Fitting a nanobody to an RRM domain

A phenylalanine on one of the target's helices sat at the heart of this binding site, with leucines nearby, a histidine on a second helix and another phenylalanine on a strand. The target was an RRM domain-containing protein from a bony vertebrate, and the binder was a nanobody. All structures and changes in binding described here came from computation, not from measurement.

The target sequence: LASTIVQVTNLSSAVSSEQMRTLFAFLGDIEELRLYPPDNTPLSFSSKVCYVKYREPSSVGVAQHLTNTVFIDRALIVVPCFLQPTVL

The starting nanobody: QVQLVESGGGLVQAGGSLRLSCAASGISLGGALNAWYRQDPGKQRALVARIAPRGAIGYDDSVKGRFTISRDNAKNTVHLQMNSLKPEDTAVYYCNAFTLRSGSQYWGQGTQVTVSS

This is the structural model for those sequences.
Amino acid sequence: LASTIVQVTNLSSAVSSEQMRTLFAFLGDIEELRLYPPDNTPLSFSSKVCYVKYREPSSVGVAQHLTNTVFIDRALIVVPCFLQPTVL
Amino acid sequence: QVQLVESGGGLVQAGGSLRLSCAASGISLGGALNAWYRQDPGKQRALVARIAPRGAIGYDDSVKGRFTISRDNAKNTVHLQMNSLKPEDTAVYYCNAFTLRSGSQYWGQGTQVTVSS
């Protein structure tokens, strides 16, 4: 079974969902994207996590190549996720 | 201040070629994801071609084999060579840069490409 979802961690606390969509759209067609905590949350964590569901499973492999790429102030960790889309 | 300036658009007959150029100031394109987008009347901008900082390239299926994106880091420019042009390639073409260090996206003003039959 091939996942269509990546989990992206070690994100800057400054990142927005629009920035995440812009970056990850270069890697494939996005069906859903959820950033936690959501944009404009009054209390934020020191880091954020984002889930990206792609249309094609092959985009998951492409997206994993961004692991260890510095985005804003932290190196991304991009791994496949087998969560149901409704967790997004 | 960051500025992207497109050039090279114009009117061309079907089957012809154009070379679009995008000159950047205020940022280094070598540290950015660079792309060309197009906009049809009444529609959102759509990705045409992209080039990553390490040189990985992607194209929309409709232009594969006809268009070539390239970047000249010494001149701080990105280019789109457009061959075998078709009337459906008619659009405003925009240069785009997305910098990974700041998470910032920048757009040029656009250049019109018109392909007559």

Numbering runs sequentially along each chain and follows no antibody scheme. At the start, that central phenylalanine, target F26, met binder L33 and A35 from CDR1 and R50 from CDR2, while CDR3 lay against target Q19, T22, L23, F71 and I72. Each trial was built on the current lead and compared with it.

Trial 1 made the replacement Q105F in CDR3, where the glutamine grazed target T22. The variant's interface was predicted to bind worse. No reliable bound structure emerged, but a bulky ring may have been a poor match for this polar edge of the site.

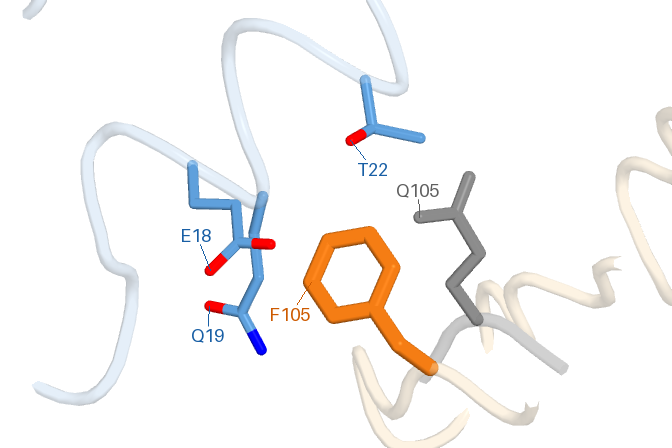
Q105F near target E18, Q19 and T22, with the old side chain in gray, the new one in orange and target residues in blue. Throughout, dashed lines are the polar contacts of just the one model drawn; only those that persist from model to model count as bonds in the text.

Trial 2 tried R50W in CDR2. The arginine rested on target F26 and hydrogen-bonded to its backbone. The replacement was predicted to be roughly neutral for binding. Tryptophan preserved both interactions and reached target L27, while binder L47 also met F26. Either side chain can offer a flat face and a hydrogen-bond donor, which may explain the tie. R50 stayed.

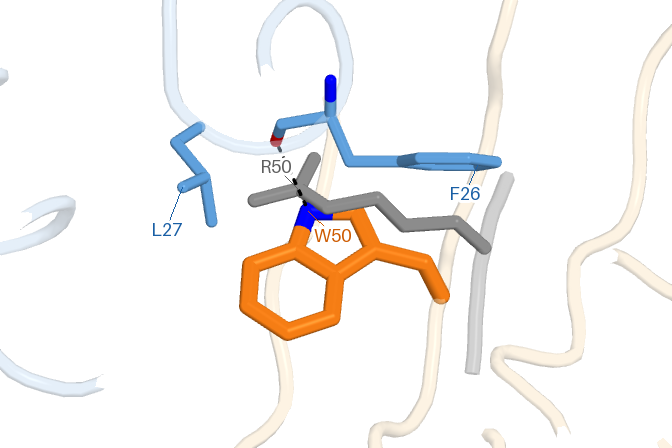
R50W beside target F26 and L27.

Trial 3 combined F98H/L100M/Q105N in CDR3. F98 lay against target T22, L23 and F71, L100 touched F71 and shared a backbone hydrogen bond with I72, and Q105 brushed T22. In the model, this looked like a worse binder than the current lead. Its position on the target was uncertain. A polar histidine in a greasy patch was one possible cause among the three replacements.

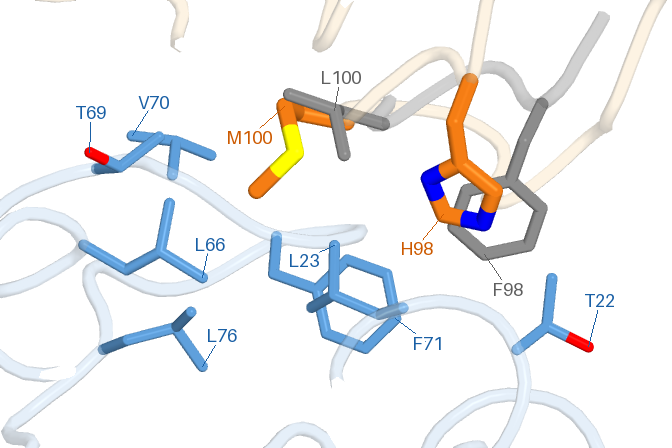
F98H and L100M among target residues including T22, L23 and F71.

Trial 4 tested F98M alone, replacing the ring that sat on target T22, L23 and F71. The variant was expected to bind less strongly than the current lead, and it could not be placed with confidence. Methionine is also hydrophobic, so the result suggested that the ring's shape or rigidity mattered.

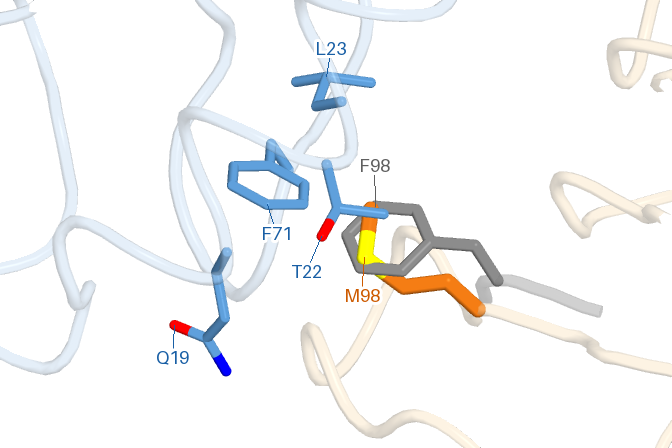
F98M near target Q19, T22, L23 and F71.

Trial 5 introduced L33W/L100W, at the leucines touching target F26 and F71, respectively. The computed effect on binding was unfavorable. There was no dependable structure to inspect, though either tryptophan could have been too large for the space a leucine had filled.

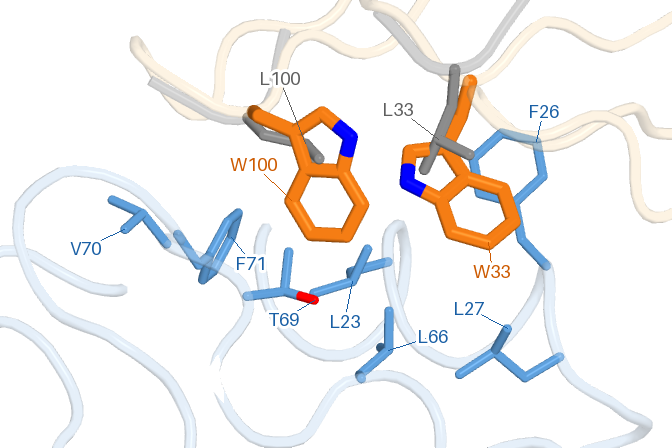
L33W and L100W with target residues including L23, F26 and F71.

Trial 6 made L33I/F98T/G103R. L33 touched target F26, F98 covered T22, L23 and F71, and the backbone of G103 hydrogen-bonded to Q19. The modelled interface bound worse, with no clear binding arrangement. Losing the ring was a plausible cause, as was squeezing an arginine into a glycine's place. The starting design remained the current lead.

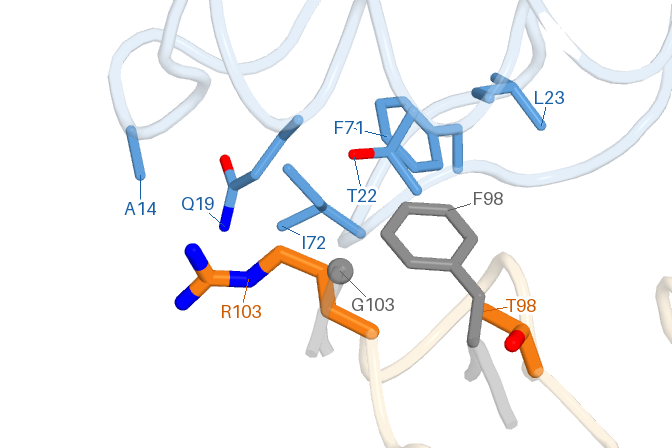
F98T and G103R near target Q19, T22, L23, F71 and I72.

Trial 7 brought in R54D/A56Y/G103A. The CDR2 residues R54 and A56 had no consistent hold on the target, while G103 had its backbone bond to target Q19. Together, the replacements were predicted to help binding. Y56 now lay on target V62 and H65, D54 just reached H65, and A103 nestled against Q19, F71 and I72 in place of the glycine's bond. The gain probably came from covering more surface, though this trial could not divide the credit. All three were carried forward.

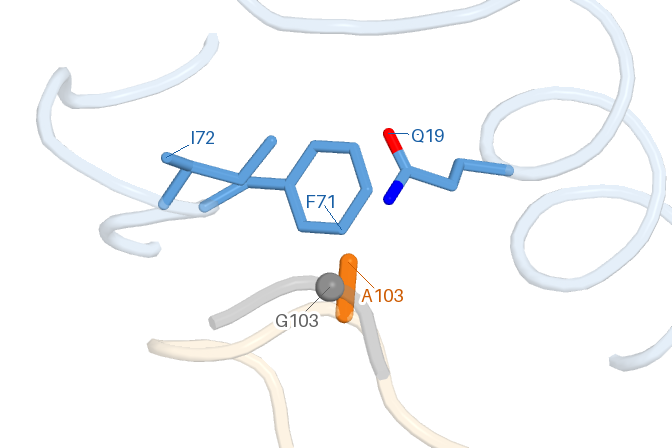
G103A beside target Q19, F71 and I72.

Trial 8 tried T99S/S102L in CDR3, where T99 made no lasting contact and S102 skimmed target Q19. The variant looked like a better binder in the prediction. Neither new side chain held onto the target, so direct contacts did not explain the gain. Elsewhere, binder L33, D54 and L100 settled against target L66, H65 and L23, respectively, while binder R101 left target V70. The loop may have shifted and reseated the nanobody. This became the current lead.

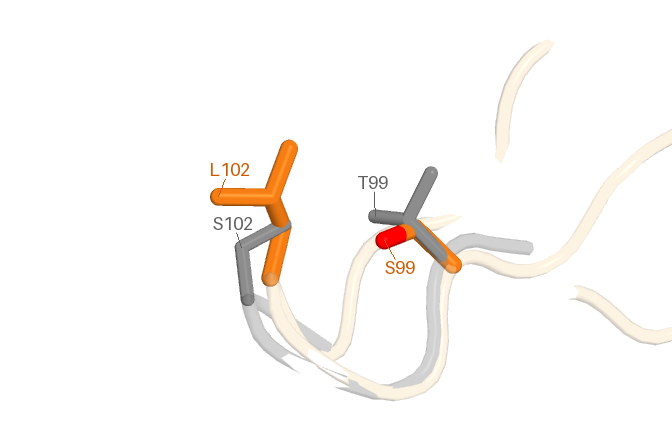
T99S and S102L, with no target residue close enough to be drawn.

Trial 9 made Y56S, at the tyrosine lying on target V62 and H65. Binding was computed to be weaker than for the current lead. Serine reached neither residue with any consistency. Binder D54 also lost its packing on H65, along with a hydrogen bond it had formed there, and binder L33 came off target L66. The tyrosine apparently steadied its neighbors as well as covering the helix, and it was kept.

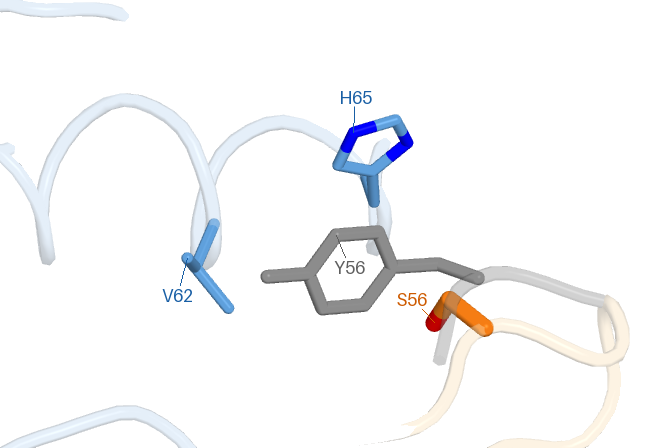
Y56S beside target V62 and H65.

Trial 10 paired N96Q/R101D in CDR3. N96 rested against target F26, and R101 only brushed I72. The pair was predicted to be unfavorable. Q96 retained just a glancing contact with F26, while D101 brushed I72 as before. The looser fit or the reversed charge could have been responsible.

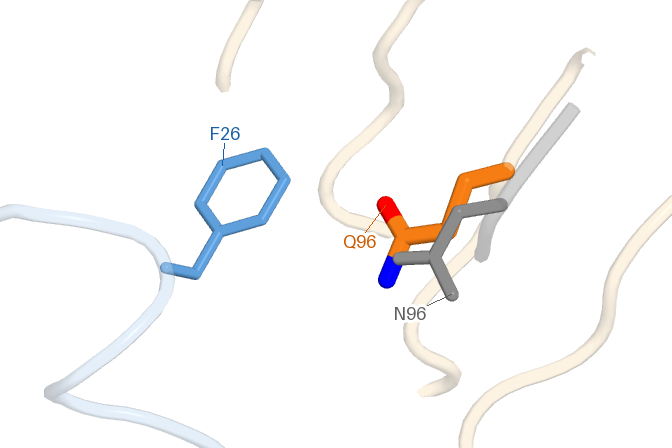
N96Q beside target F26.

Trial 11 tested D54E/A103S. D54 touched and hydrogen-bonded to target H65, and A103 sat against Q19, F71 and I72. The interface was predicted to bind far worse, and no trustworthy complex formed in the model. Both replacements were chemically modest, but a longer acid may have overshot the histidine, or a hydroxyl may have been unwelcome beside F71 and I72.

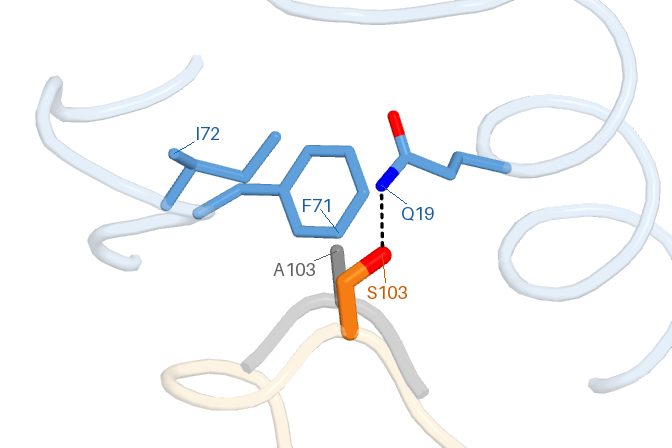
A103S near target Q19, F71 and I72.

Trial 12 returned to F98M, now in a lead whose F98 touched target F26 as well as T22, L23 and F71. The replacement was predicted to hinder binding greatly. Methionine reached the same residues, so the contacts alone did not account for the drop. As in trial 4, a flexible chain seemed a poor substitute for a flat ring, which could fit more snugly between the target's phenylalanines.

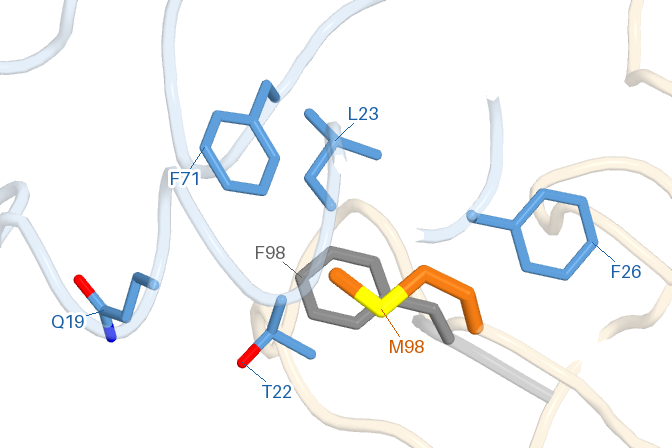
F98M among target Q19, T22, L23, F26 and F71.

Trial 13 combined A35S/P53S/F98T. A35 touched target F26, P53 in CDR2 grazed T69, and F98 occupied its patch between F26 and F71. The modelled variant looked like a far worse binder, without a convincing placement. Each replacement put a hydroxyl where a nonpolar side chain had been, which probably suited this greasy surface badly, although the individual effects could not be separated.

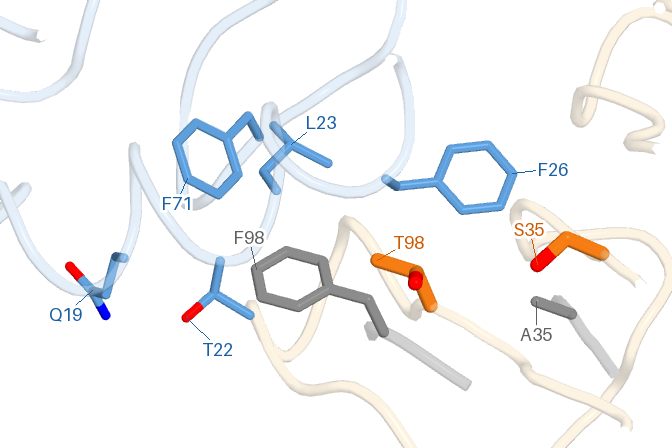
A35S and F98T near target T22, L23, F26 and F71.

Trial 14 made L33Y/N96D. L33 lay among target L23, F26 and L66, and N96 also touched F26. The variant was expected to bind far less strongly than the current lead, and its bound arrangement was unresolved. Tyrosine may have crowded the leucine's niche, or aspartate may have pressed a charge against the target's ring.

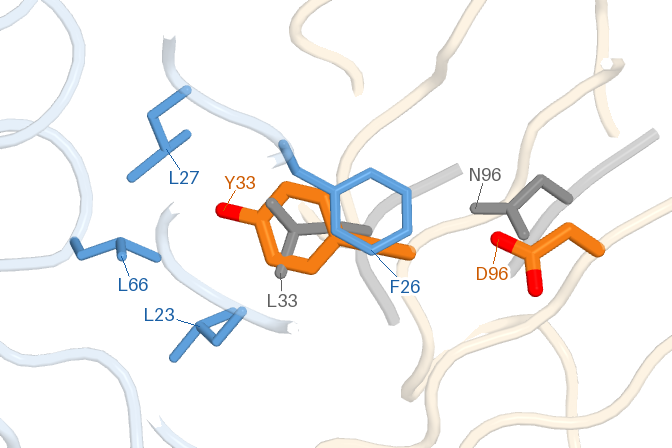
L33Y and N96D near target L23, F26, L27 and L66.

Trial 15 tried A52L in CDR2, where the alanine had no regular contact with the target. The computed effect was highly favorable. Leucine reached target L27 and H65, while binder R50 gave up a contact with L27. The larger side chain likely filled a gap between the helices, burying nonpolar surface that alanine could not reach. This variant became the current lead.

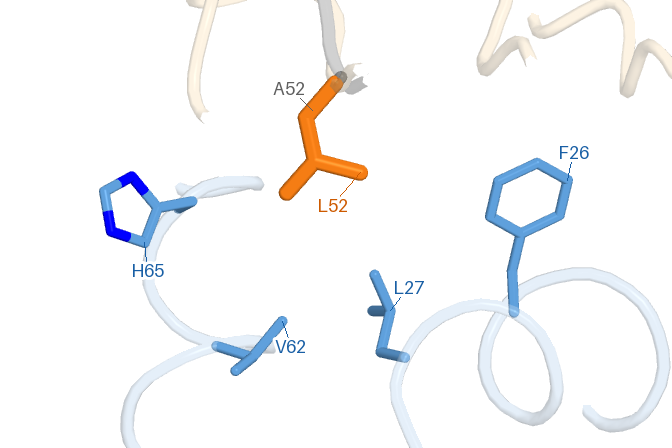
A52L beside target F26, L27, V62 and H65.

Trial 16 introduced L33F/L52V. L33 touched target L23, F26 and L66, and L52 spanned L27 and H65. This interface was predicted to bind far worse. F33 met F26 and L27 but missed L23 and L66, and V52 kept only H65. Binder Y37 and Q105 moved onto F26 as binder A35 left it. A larger residue at one position and a shorter one at the other seemed to have upset the fit.

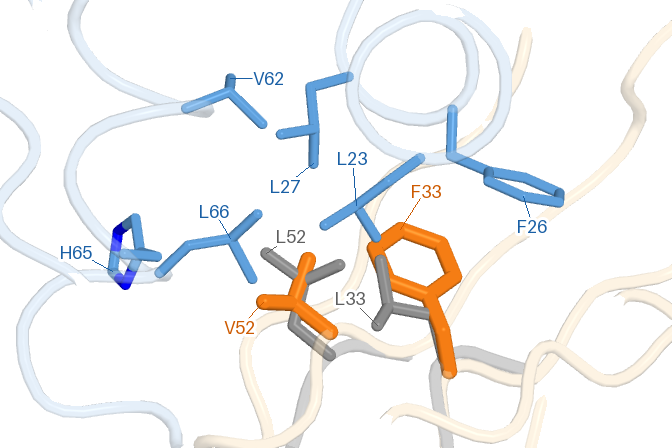
L33F and L52V among target L23, F26, L27, H65 and L66.

Trial 17 made L52Y/P53L, with L52 on target L27 and H65 and P53 now resting on T69. The pair was predicted to hinder binding severely. Y52 kept L27 but traded H65 for V62, L53 only skimmed T69, and binder A35 lost target F26. The tyrosine may have been too big for the gap, or the loop may have needed proline's stiffness.

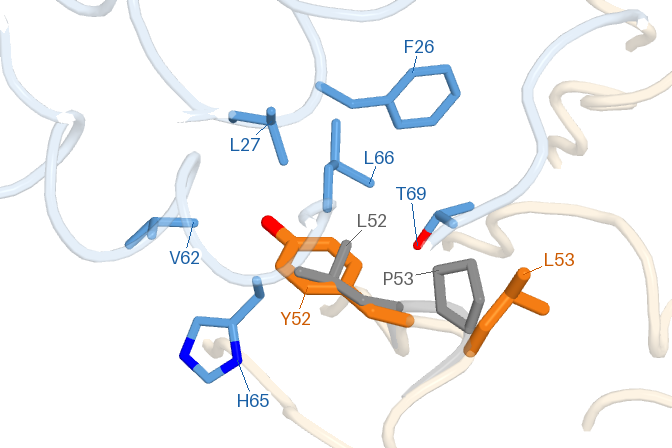
L52Y and P53L near target L27, V62, H65 and T69.

The best design overall came from trial 15 and carried A52L/R54D/A56Y/T99S/S102L/G103A. It was predicted to bind far better than the starting nanobody, with a confidently modelled interface.

Its sequence: QVQLVESGGGLVQAGGSLRLSCAASGISLGGALNAWYRQDPGKQRALVARILPDGYIGYDDSVKGRFTISRDNAKNTVHLQMNSLKPEDTAVYYCNAFSLRLASQYWGQGTQVTVSS

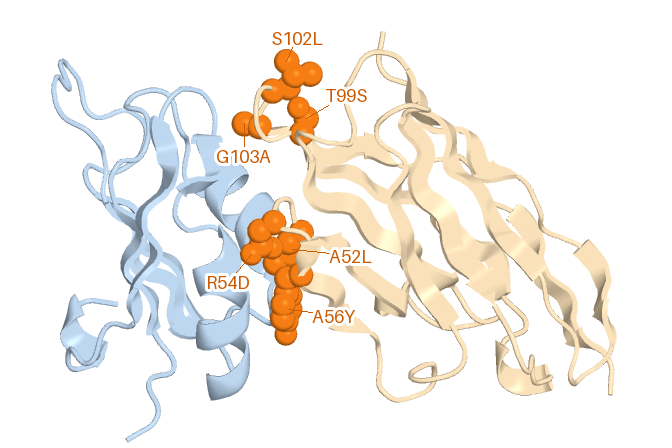
The final complex, with the target in pale blue, the binder in pale orange and side chains that differ from the start as orange spheres.

For this target, the predictions favored close-fitting hydrophobic cover from F26 across to F71, extended onto the helix bearing H65. The clearest preferences on the binder were phenylalanine at 98 against target T22, L23, F26 and F71, leucine at 52 between L27 and H65, and tyrosine at 56 over V62 and H65. Binder position 50, beside target F26, accepted arginine or tryptophan.

With evidence only from combined replacements, the predictions also favored leucines at binder positions 33 and 100, small alanines at 35 and 103, proline at 53 against target T69, and aspartate at 54 to hydrogen-bond with H65. The S99/L102 pair appeared to help indirectly. The things to avoid were losing the ring at 98 or 56, adding a ring at 105 and, more tentatively, putting aromatics in place of the interface leucines or polar groups into the hydrophobic center.